# Fitting a minibinder to peptidase M15

The target is peptidase M15 from Eubacteriaceae, possibly a single domain of it, and the binder is a helical miniprotein of 70 residues. Nothing here is measured: structures and binding effects alike are computational predictions.

Target sequence: MIKIGDRGVEVKKLQNMMVRQGYLKDEEDIDSIFGPKTKKAVTEFQKDYGLKIDGIVGAETSREIMFLKYPNFSSKEFRCKCNGKYCNGFPRQIDEDLIAVLQRIRNKIGMPIVISSGLRCPRHNNLSGGVRDSLHLRGKAADIKAKGISVRDLGKVVVETNTHGGCGISYESFVHLDTGAKRMW

Starting design: QLSPQEELLAFLRSIPENVDELSIEELEAYKAQMKAHLSKAYQAGKITVEELAAFLDQDERIRKAYKAKQ

This is the structural model for those sequences.
Amino acid sequence: MIKIGDRGVEVKKLQNMMVRQGYLKDEEDIDSIFGPKTKKAVTEFQKDYGLKIDGIVGAETSREIMFLKYPNFSSKEFRCKCNGKYCNGFPRQIDEDLIAVLQRIRNKIGMPIVISSGLRCPRHNNLSGGVRDSLHLRGKAADIKAKGISVRDLGKVVVETNTHGGCGISYESFVHLDTGAKRMW
Amino acid sequence: QLSPQEELLAFLRSIPENVDELSIEELEAYKAQMKAHLSKAYQAGKITVEELAAFLDQDERIRKAYKAKQ
Repeated sequence: MIKIGDRGVEVKKLQNMMVRQGYLKDEEDIDSIFGPKTKKAVTEFQKDYGLKIDGIVGAETSREIMFLKYPNFSSKEFRCKCNGKYCNGFPRQIDEDLIAVLQRIRNKIGMPIVISSGLRCPRHNNLSGGVRDSLHLRGKAADIKAKGISVRDLGKVVVETNTHGGCGISYESFVHLDTGAKRMW
Repeated sequence: QLSPQEELLAFLRSIPENVDELSIEELEAYKAQMKAHLSKAYQAGKITVEELAAFLDQDERIRKAYKAKQ
């Protein structure tokens, strides 16, 4: 959590992103000090992204800022598919390493990736037939498709790209990947 | 003595040509064993493009036969 009065590297990273996105006007505002200009930039960002407009970079705001680094993905694509029945859609934070791998896959295939399953709350995971220790519960897994590319060919790209994580390639309609232990099934 | 990758290929070649005659239980057993061999081979080292293709070919055959019995 970062707010007015805070200082340091995380404030500098925030300010760099706010300048890049046009919420701060000048590179001179990248001073590592969370002052009134930085608070104003955060509140305008929060307004544009439908977040609580409090000028505080909490869990929800930091998630949306993280996704600015990954132009082909939005946080909403990873929401729990319970559609509000059992959680607000984000029972856990999404692991940035997962999004980074997905962006690399997207760059390789040149076609949009469809996230058929991202975060799962415990109830939705159970109803989906997921195992108790599923990495979907931890924001570390996604089940994906890609338009114009077969599941088989997408699986090959996932295996080539996600070399340090899990690759589930034995499914008919999707490929699973995660940032857990190196394994393939 | 065979490497885990060689064991994987040997197992994939041992799967019957006529998988449509296998029971659901036999198909489930083959799928479990295929996955176990793949996992062991991957833990031991890289999976080549040829090994991955062989696995995916058999996985598709088993899946289609399983689906046809449902």

The starting design meets the target with helices 2 and 3. Helix 2 lies along the target's Lys182 to Trp185 and reaches its Ser170. Helix 3 covers the target's Ile169, with Arg152 and Lys156 on one side and Glu172 on the other. Below, residues numbered up to 70 are the binder's, and those above 150 are the target's.

Each design is made from the current lead, the best so far, and compared with it.

## Around Ser170 and Trp185

Problem: Phe55, on helix 3, rests against Ile169. What does Phe55His do?

Solution: Computed binding drops sharply, and no reliable binding arrangement emerges. Histidine's smaller, polar ring is probably a poor partner for a hydrocarbon side chain.

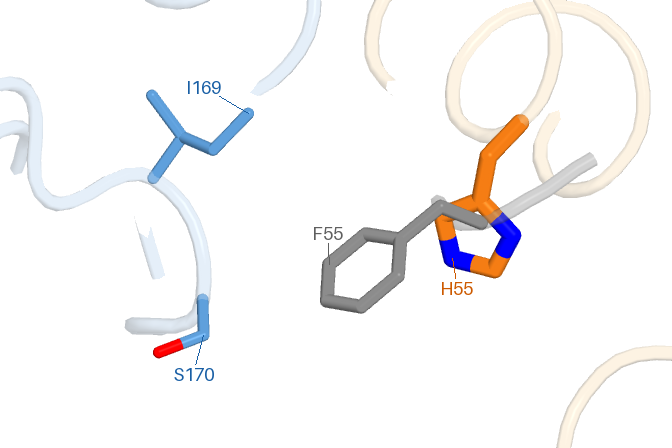
Phe55His beside Ile169 and Ser170, with the old side chain gray, the new one orange and target residues blue. The close-ups each come from a single predicted structure, whose polar contacts are dashed; the text counts only contacts that most of the models share.

Problem: Lys31, on helix 2, hydrogen-bonds to the backbone of Ser170. How does Lys31Leu fare?

Solution: Computed binding goes far down, leaving the binder's placement uncertain. Leucine lacks lysine's reach and charged tip, which may both suit this polar spot.

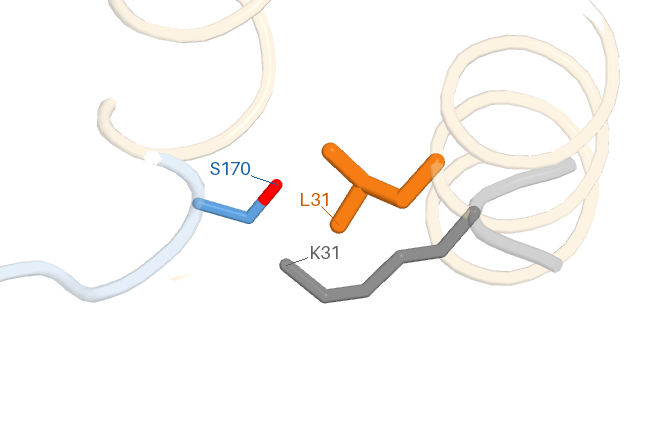
Lys31Leu near the target's Ser170.

Problem: Lys35, a turn along helix 2, just grazes Ser170 and Trp185. What happens with Lys35Asn?

Solution: Computed binding holds steady. Asparagine brushes only Ser170, suggesting that the lysine contributes little. The starting design remains the current lead.

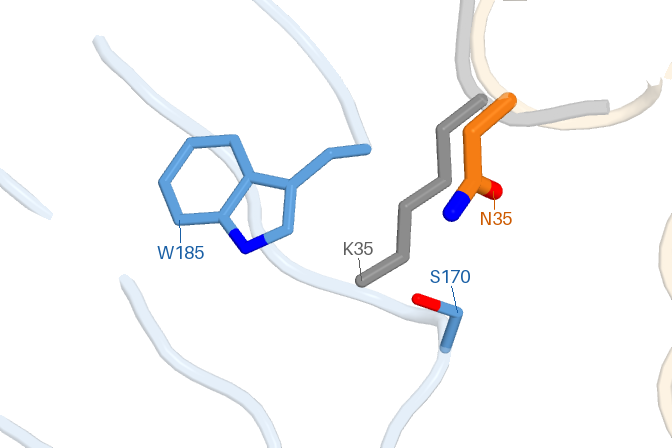
Lys35Asn with the target's Ser170 and Trp185.

Problem: Back at Lys31 and its bond to the Ser170 backbone, what comes of Lys31Tyr?

Solution: The result is a steep fall in computed binding, with no dependable model of the complex. Tyrosine can donate a hydrogen bond, but like leucine it is uncharged and bulkier, so lysine's slim, positive side chain may be what fits.

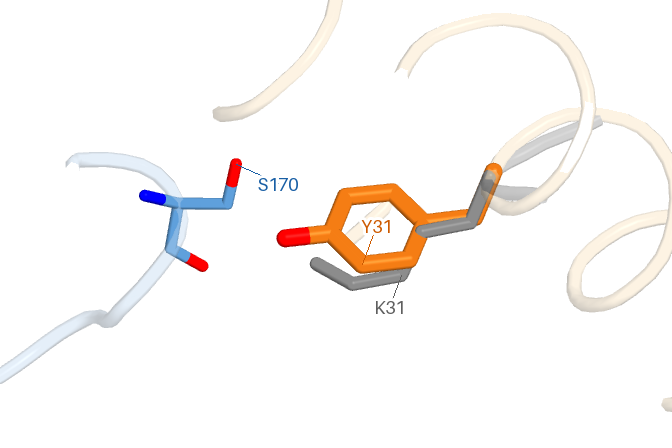
Lys31Tyr near Ser170, overlaid on the earlier design's pose.

Problem: Leu38, on helix 2, nestles against Met184 and Trp185. What is the effect of Leu38Glu?

Solution: Computed binding plunges, and the binder finds no convincing position. Burying a carboxylate against these greasy side chains would likely cost it water without supplying a partner.

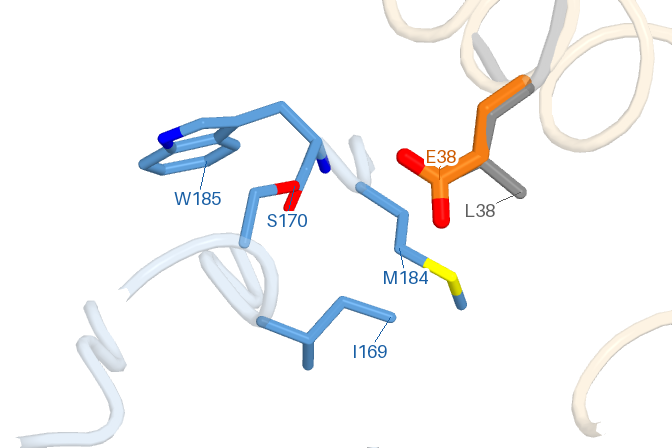
Leu38Glu among Ile169, Ser170, Met184 and Trp185, overlaid on the earlier design's pose.

## Met184 and the Ile169 patch

Problem: Ser39, on helix 2, makes only glancing contact with Met184. How does Ser39Gly compare?

Solution: Computed binding goes up, and this becomes the current lead. Gly39 still only skims Met184, but Lys35 now leans on Trp185, Leu38 reaches Ile169, and Lys67 settles against Glu172. Glycine usually destabilizes a helix, yet here removing a side chain may let the surfaces sit closer.

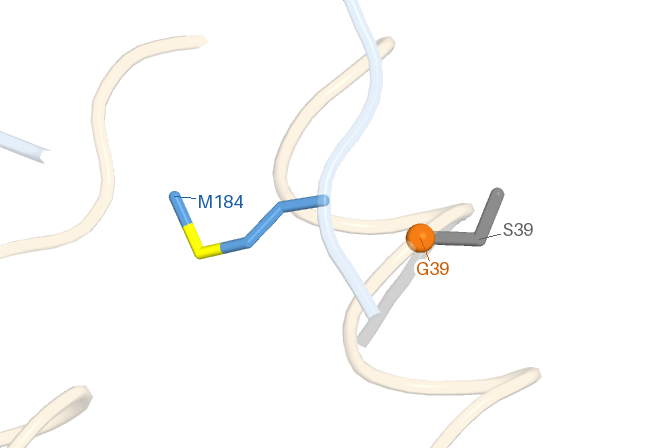
Ser39Gly next to the target's Met184.

Problem: Lys35 lies on Trp185, His37 has no lasting target contact, and Leu56, on helix 3, touches Arg152 and Lys156. What do Lys35Ile, His37Arg and Leu56Phe do together?

Solution: Computed binding rises, so all three join the current lead. Ile35 covers Ser170 as well as Trp185, and Phe56 adds Ile169 to the leucine's partners. Arg37 stays clear of the target, while Asp59 loses its packing against Ser170. Fuller nonpolar contact is a plausible cause, though no single mutation can be credited.

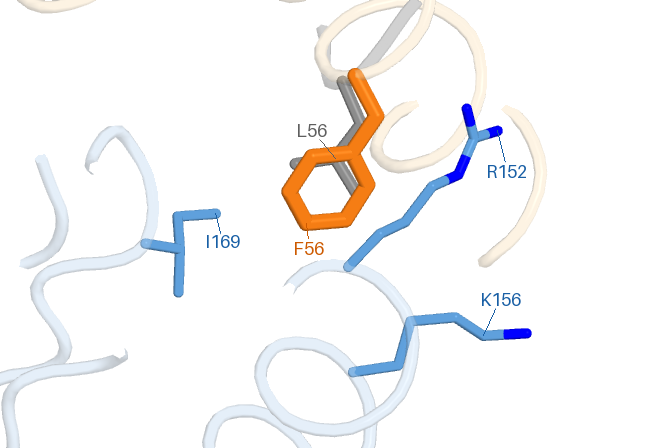
Leu56Phe with the target's Arg152, Lys156 and Ile169.

Problem: Ile35 meets Ser170 and Trp185, Phe56 spans Arg152, Lys156 and Ile169, and Glu60 forms a salt bridge with Arg152. What about Ile35Thr, Phe56Tyr and Glu60Gln?

Solution: Down goes computed binding. Thr35 keeps only Trp185, Tyr56 leaves Lys156, and Gln60 merely brushes Arg152. New hydrogen bonds, from Tyr56 to the Ile169 backbone and from the Ala53 backbone to Arg152, apparently fail to repay the lost packing and salt bridge.

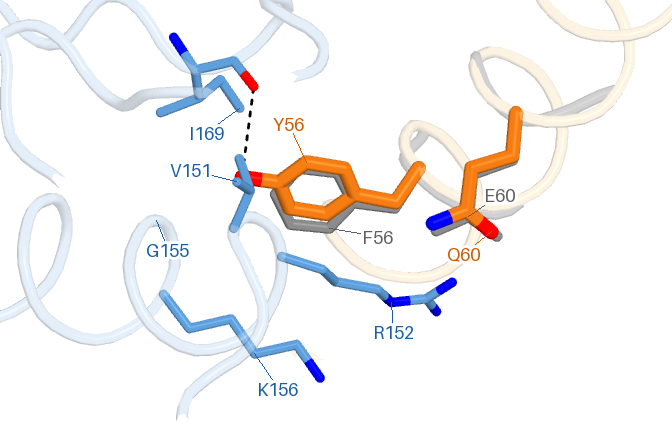
Phe56Tyr and Glu60Gln around Arg152, Lys156 and Ile169.

## The charged flanks, Arg152 and Glu172

Problem: Along helix 3, Phe56 sits among Arg152, Lys156 and Ile169, Glu60 pairs with Arg152, and Lys67 pairs with Glu172. Where do Phe56Leu, Glu60Lys and Lys67Gln lead?

Solution: Computed binding falls a long way, and the complex cannot be modelled with confidence. Leucine served at position 56 in earlier leads, so suspicion rests more on the charges: Lys60 could repel Arg152, and Gln67 cannot form a salt bridge.

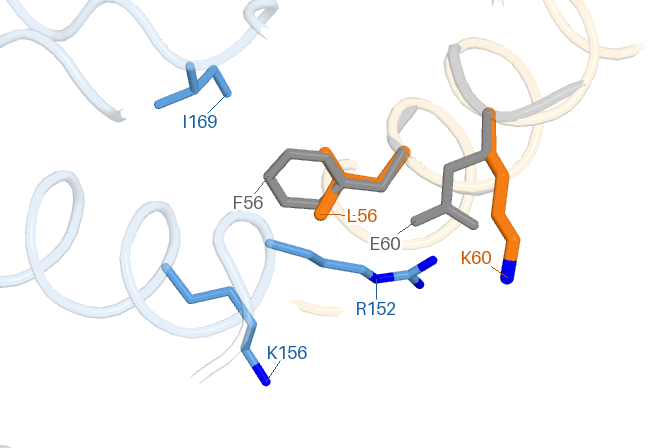
Phe56Leu and Glu60Lys near Arg152, Lys156 and Ile169, overlaid on the earlier design's pose.

Problem: Arg63, on helix 3, lies against Glu172. What follows from Arg63Ala?

Solution: There is a large drop in computed binding. Ala63 makes no consistent contact with the target, suggesting that this spot needs a long side chain, probably helped by positive charge near the glutamate.

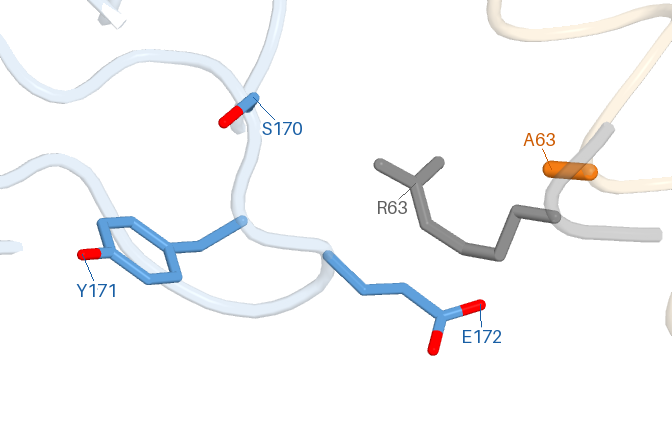
Arg63Ala facing Ser170, Tyr171 and Glu172.

Problem: Ala53, on helix 3, scarcely reaches Arg152. What does Ala53Asp bring?

Solution: Computed binding climbs, and Asp53 is carried into the current lead. It forms salt bridges with Arg152 and Lys156, and its backbone hydrogen-bonds to Arg152. Those basic residues sit a turn apart on a target helix, and a carboxylate serving both likely explains the gain.

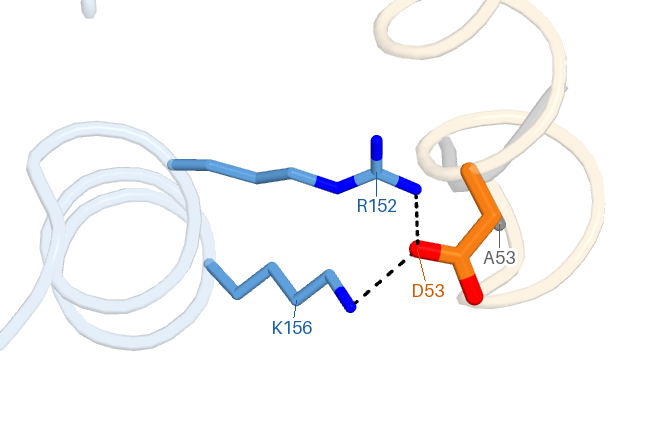
Ala53Asp with the target's Arg152 and Lys156.

Problem: Asp57 is salt-bridged to Arg152, and Lys67 to Glu172. Arg63 lies along Glu172 and now hydrogen-bonds to the Ser170 backbone. How do Asp57Gly, Arg63Lys and Lys67His fare?

Solution: They send computed binding far down. Gly57 hardly meets Arg152, and Lys63 only grazes Ser170, Tyr171 and Glu172. His67 touches and hydrogen-bonds to Glu172, but without a salt bridge. Both flanks seem weakened at once, and lysine does not reproduce arginine's contacts despite sharing its charge.

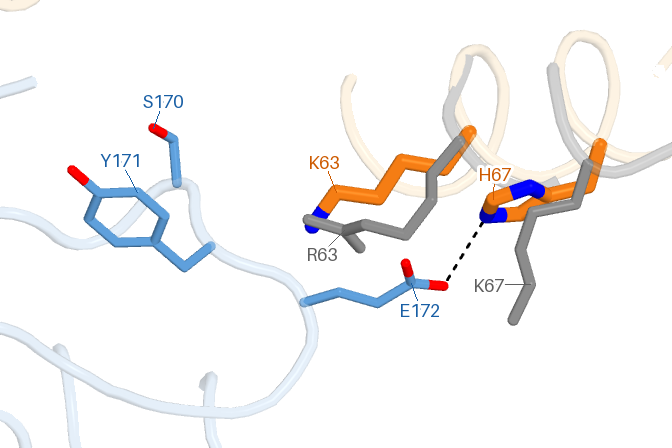
Arg63Lys and Lys67His beside Ser170, Tyr171 and Glu172.

Problem: Lys31 bonds to the Ser170 backbone, Ile47 in the loop between helices 2 and 3 rests on Met184, and Phe56 contacts Arg152, Lys156 and Ile169. What results from Lys31Ala, Ile47Lys and Phe56Gln?

Solution: Computed binding tumbles, with no trustworthy placement of the binder. Losing Lys31 may be enough, given the earlier mutations there, but putting polar side chains into nonpolar contacts could add to the cost.

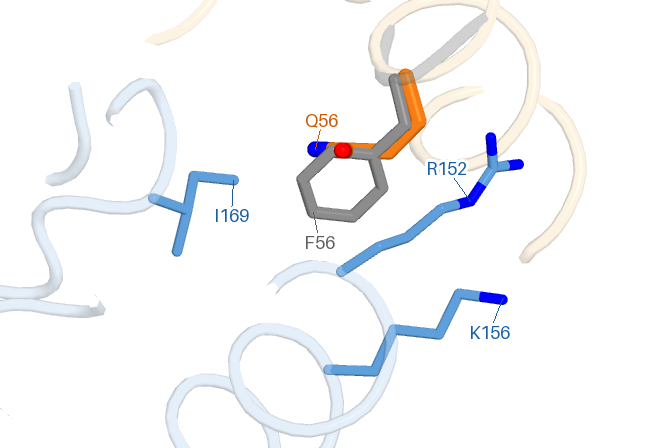
Phe56Gln near Arg152, Lys156 and Ile169, overlaid on the earlier design's pose.

Problem: Ile47 touches Met184, Asp57 pairs with Arg152, and Arg63 engages Ser170 and Glu172. What do Ile47Val, Asp57Trp and Arg63Asn do?

Solution: The fall in computed binding is large. Val47 nearly loses Met184, Trp57 finds no stable partner, and Asn63 keeps Glu172 but drops the bond to Ser170. Lys31 also lets go of Ser170, and Asp53 of Arg152. Such scattered losses suggest that the whole binder shifts, with no one mutation clearly responsible.

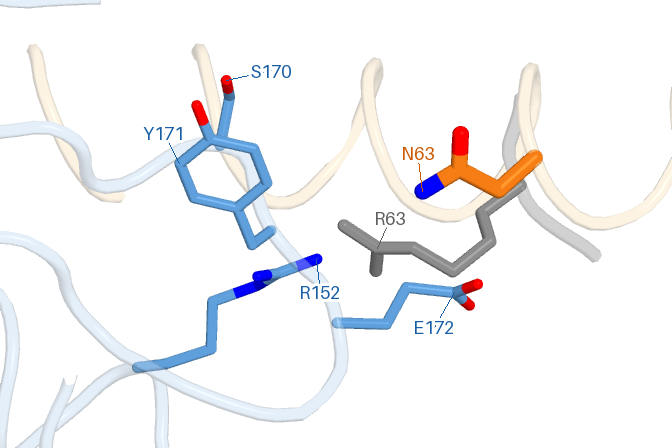
Arg63Asn with Arg152, Ser170, Tyr171 and Glu172.

## Across the site, from Val159 to Lys182

Problem: Leu52, early in helix 3, now sits against Val159. How does Leu52Tyr turn out?

Solution: Computed binding goes down. Tyr52 spreads over Arg152, Gly155, Lys156, Val159 and Ile169, and hydrogen-bonds to the backbones of Arg152 and Lys156. Phe55 also gains contact with Ile169. However, Phe56 loses Lys156 and Ile169, and Ile35 loses Ser170, so the ring may gain its contacts by displacing more useful ones.

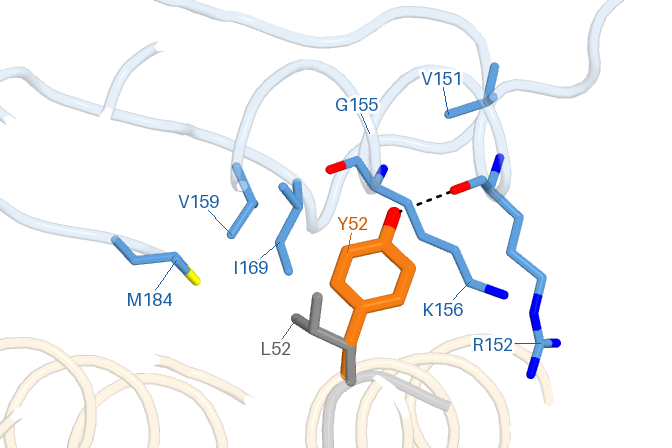
Leu52Tyr among Arg152, Gly155, Lys156, Val159 and Ile169.

Problem: Phe56 is tucked against Arg152, Lys156 and Ile169. What happens with Phe56Trp?

Solution: Computed binding stays about level, and the current lead keeps Phe56. Trp56 retains those partners, adds Gly155, and hydrogen-bonds to the Ile169 backbone and, through its own backbone, to Arg152. Val49 reaches Lys156 and Phe55 reaches Ile169. Meanwhile Asp53 loses its bonds to Arg152, and Arg63 its bond to Ser170, so gains and losses appear to cancel.

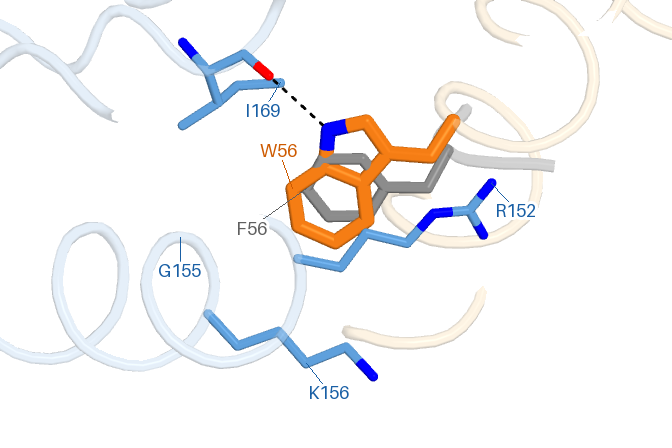
Phe56Trp with Arg152, Gly155, Lys156 and Ile169.

Problem: Asp59, on helix 3, lightly brushes Ser170. What is the effect of Asp59Thr?

Solution: Little changes in computed binding, and Asp59 stays. Threonine is just as marginal a contact. Phe55 picks up Ile169 while Lys31 loses its bond to Ser170, which hints that the value of Lys31 goes beyond that hydrogen bond.

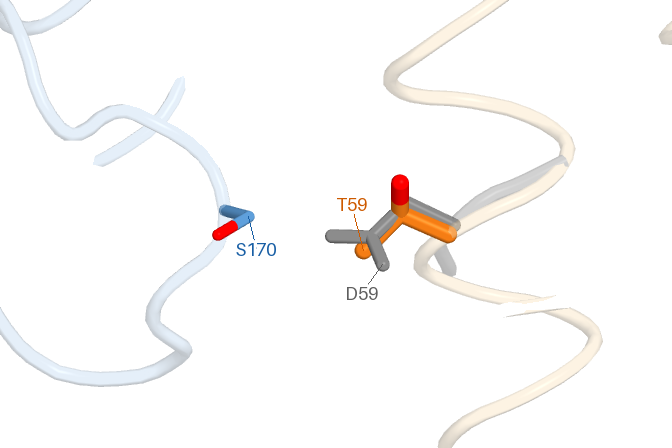
Asp59Thr near the target's Ser170.

Problem: Gly39 skims Met184, Gln43 hydrogen-bonds to the Lys182 backbone, and Asp57 pairs with Arg152. How do Gly39Asn, Gln43Glu and Asp57Glu compare?

Solution: Computed binding sinks steeply. Asn39 meets Arg183 and bonds to the Met184 backbone, and the backbone bond to Arg152 passes from Asp53 to Phe56. But Glu43 and Glu57 keep only faint contact with their partners, and Lys31 and Ile35 both leave Ser170. A side chain at position 39 may push helix 2 outward, and glutamate cannot donate a hydrogen bond as glutamine does, though these effects cannot be separated.

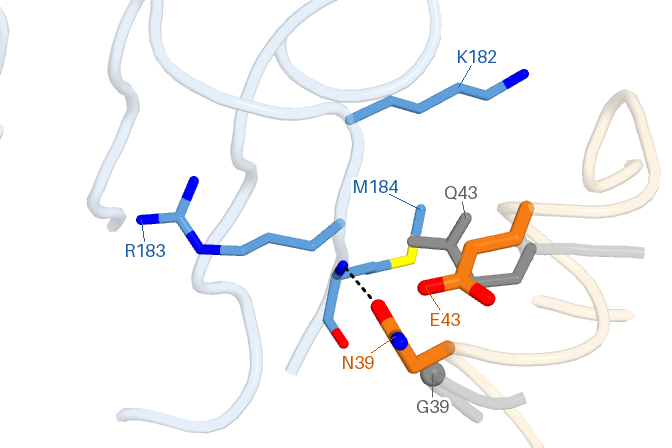
Gly39Asn and Gln43Glu along Lys182, Arg183 and Met184.

## What this target wants

The best design overall is the lead produced by Ala53Asp, which also carries Lys35Ile, His37Arg, Ser39Gly and Leu56Phe. Its computed binding is far above the starting design's, and its interface is predicted with confidence.

Final design: QLSPQEELLAFLRSIPENVDELSIEELEAYKAQMIARLGKAYQAGKITVEELDAFFDQDERIRKAYKAKQ

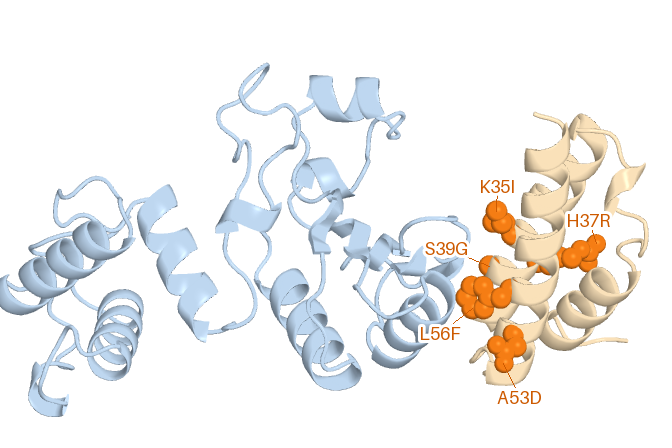
The final complex, with the target pale blue, the binder pale orange and side chains that differ from the start as orange spheres.

The predictions favor a nonpolar center. Leu38 covers Ile169, Met184 and Trp185, supported by Ile35, Tyr42 and Ile47, while Leu52, Phe55 and Phe56 supply the packing from helix 3. Position 56 takes phenylalanine or tryptophan about equally well, and glycine is preferred to serine at position 39.

Around that center, they favor matched charges. Asp53, Asp57 and Glu60 face Arg152, with Asp53 also reaching Lys156, and Arg63 and Lys67 face Glu172. Lys31 and Gln43 bond to the target's backbone at Ser170 and Lys182. Single mutations support Lys31, Asp53 and Arg63 directly, whereas Gln43, Asp57, Glu60 and Lys67 change only in combinations.

The predictions argue against a charge at position 38, histidine at 55, tyrosine at 52, replacing Lys31, shortening Arg63, or stripping the acids that face Arg152. An added contact is best judged by what its neighbors give up to make room for it.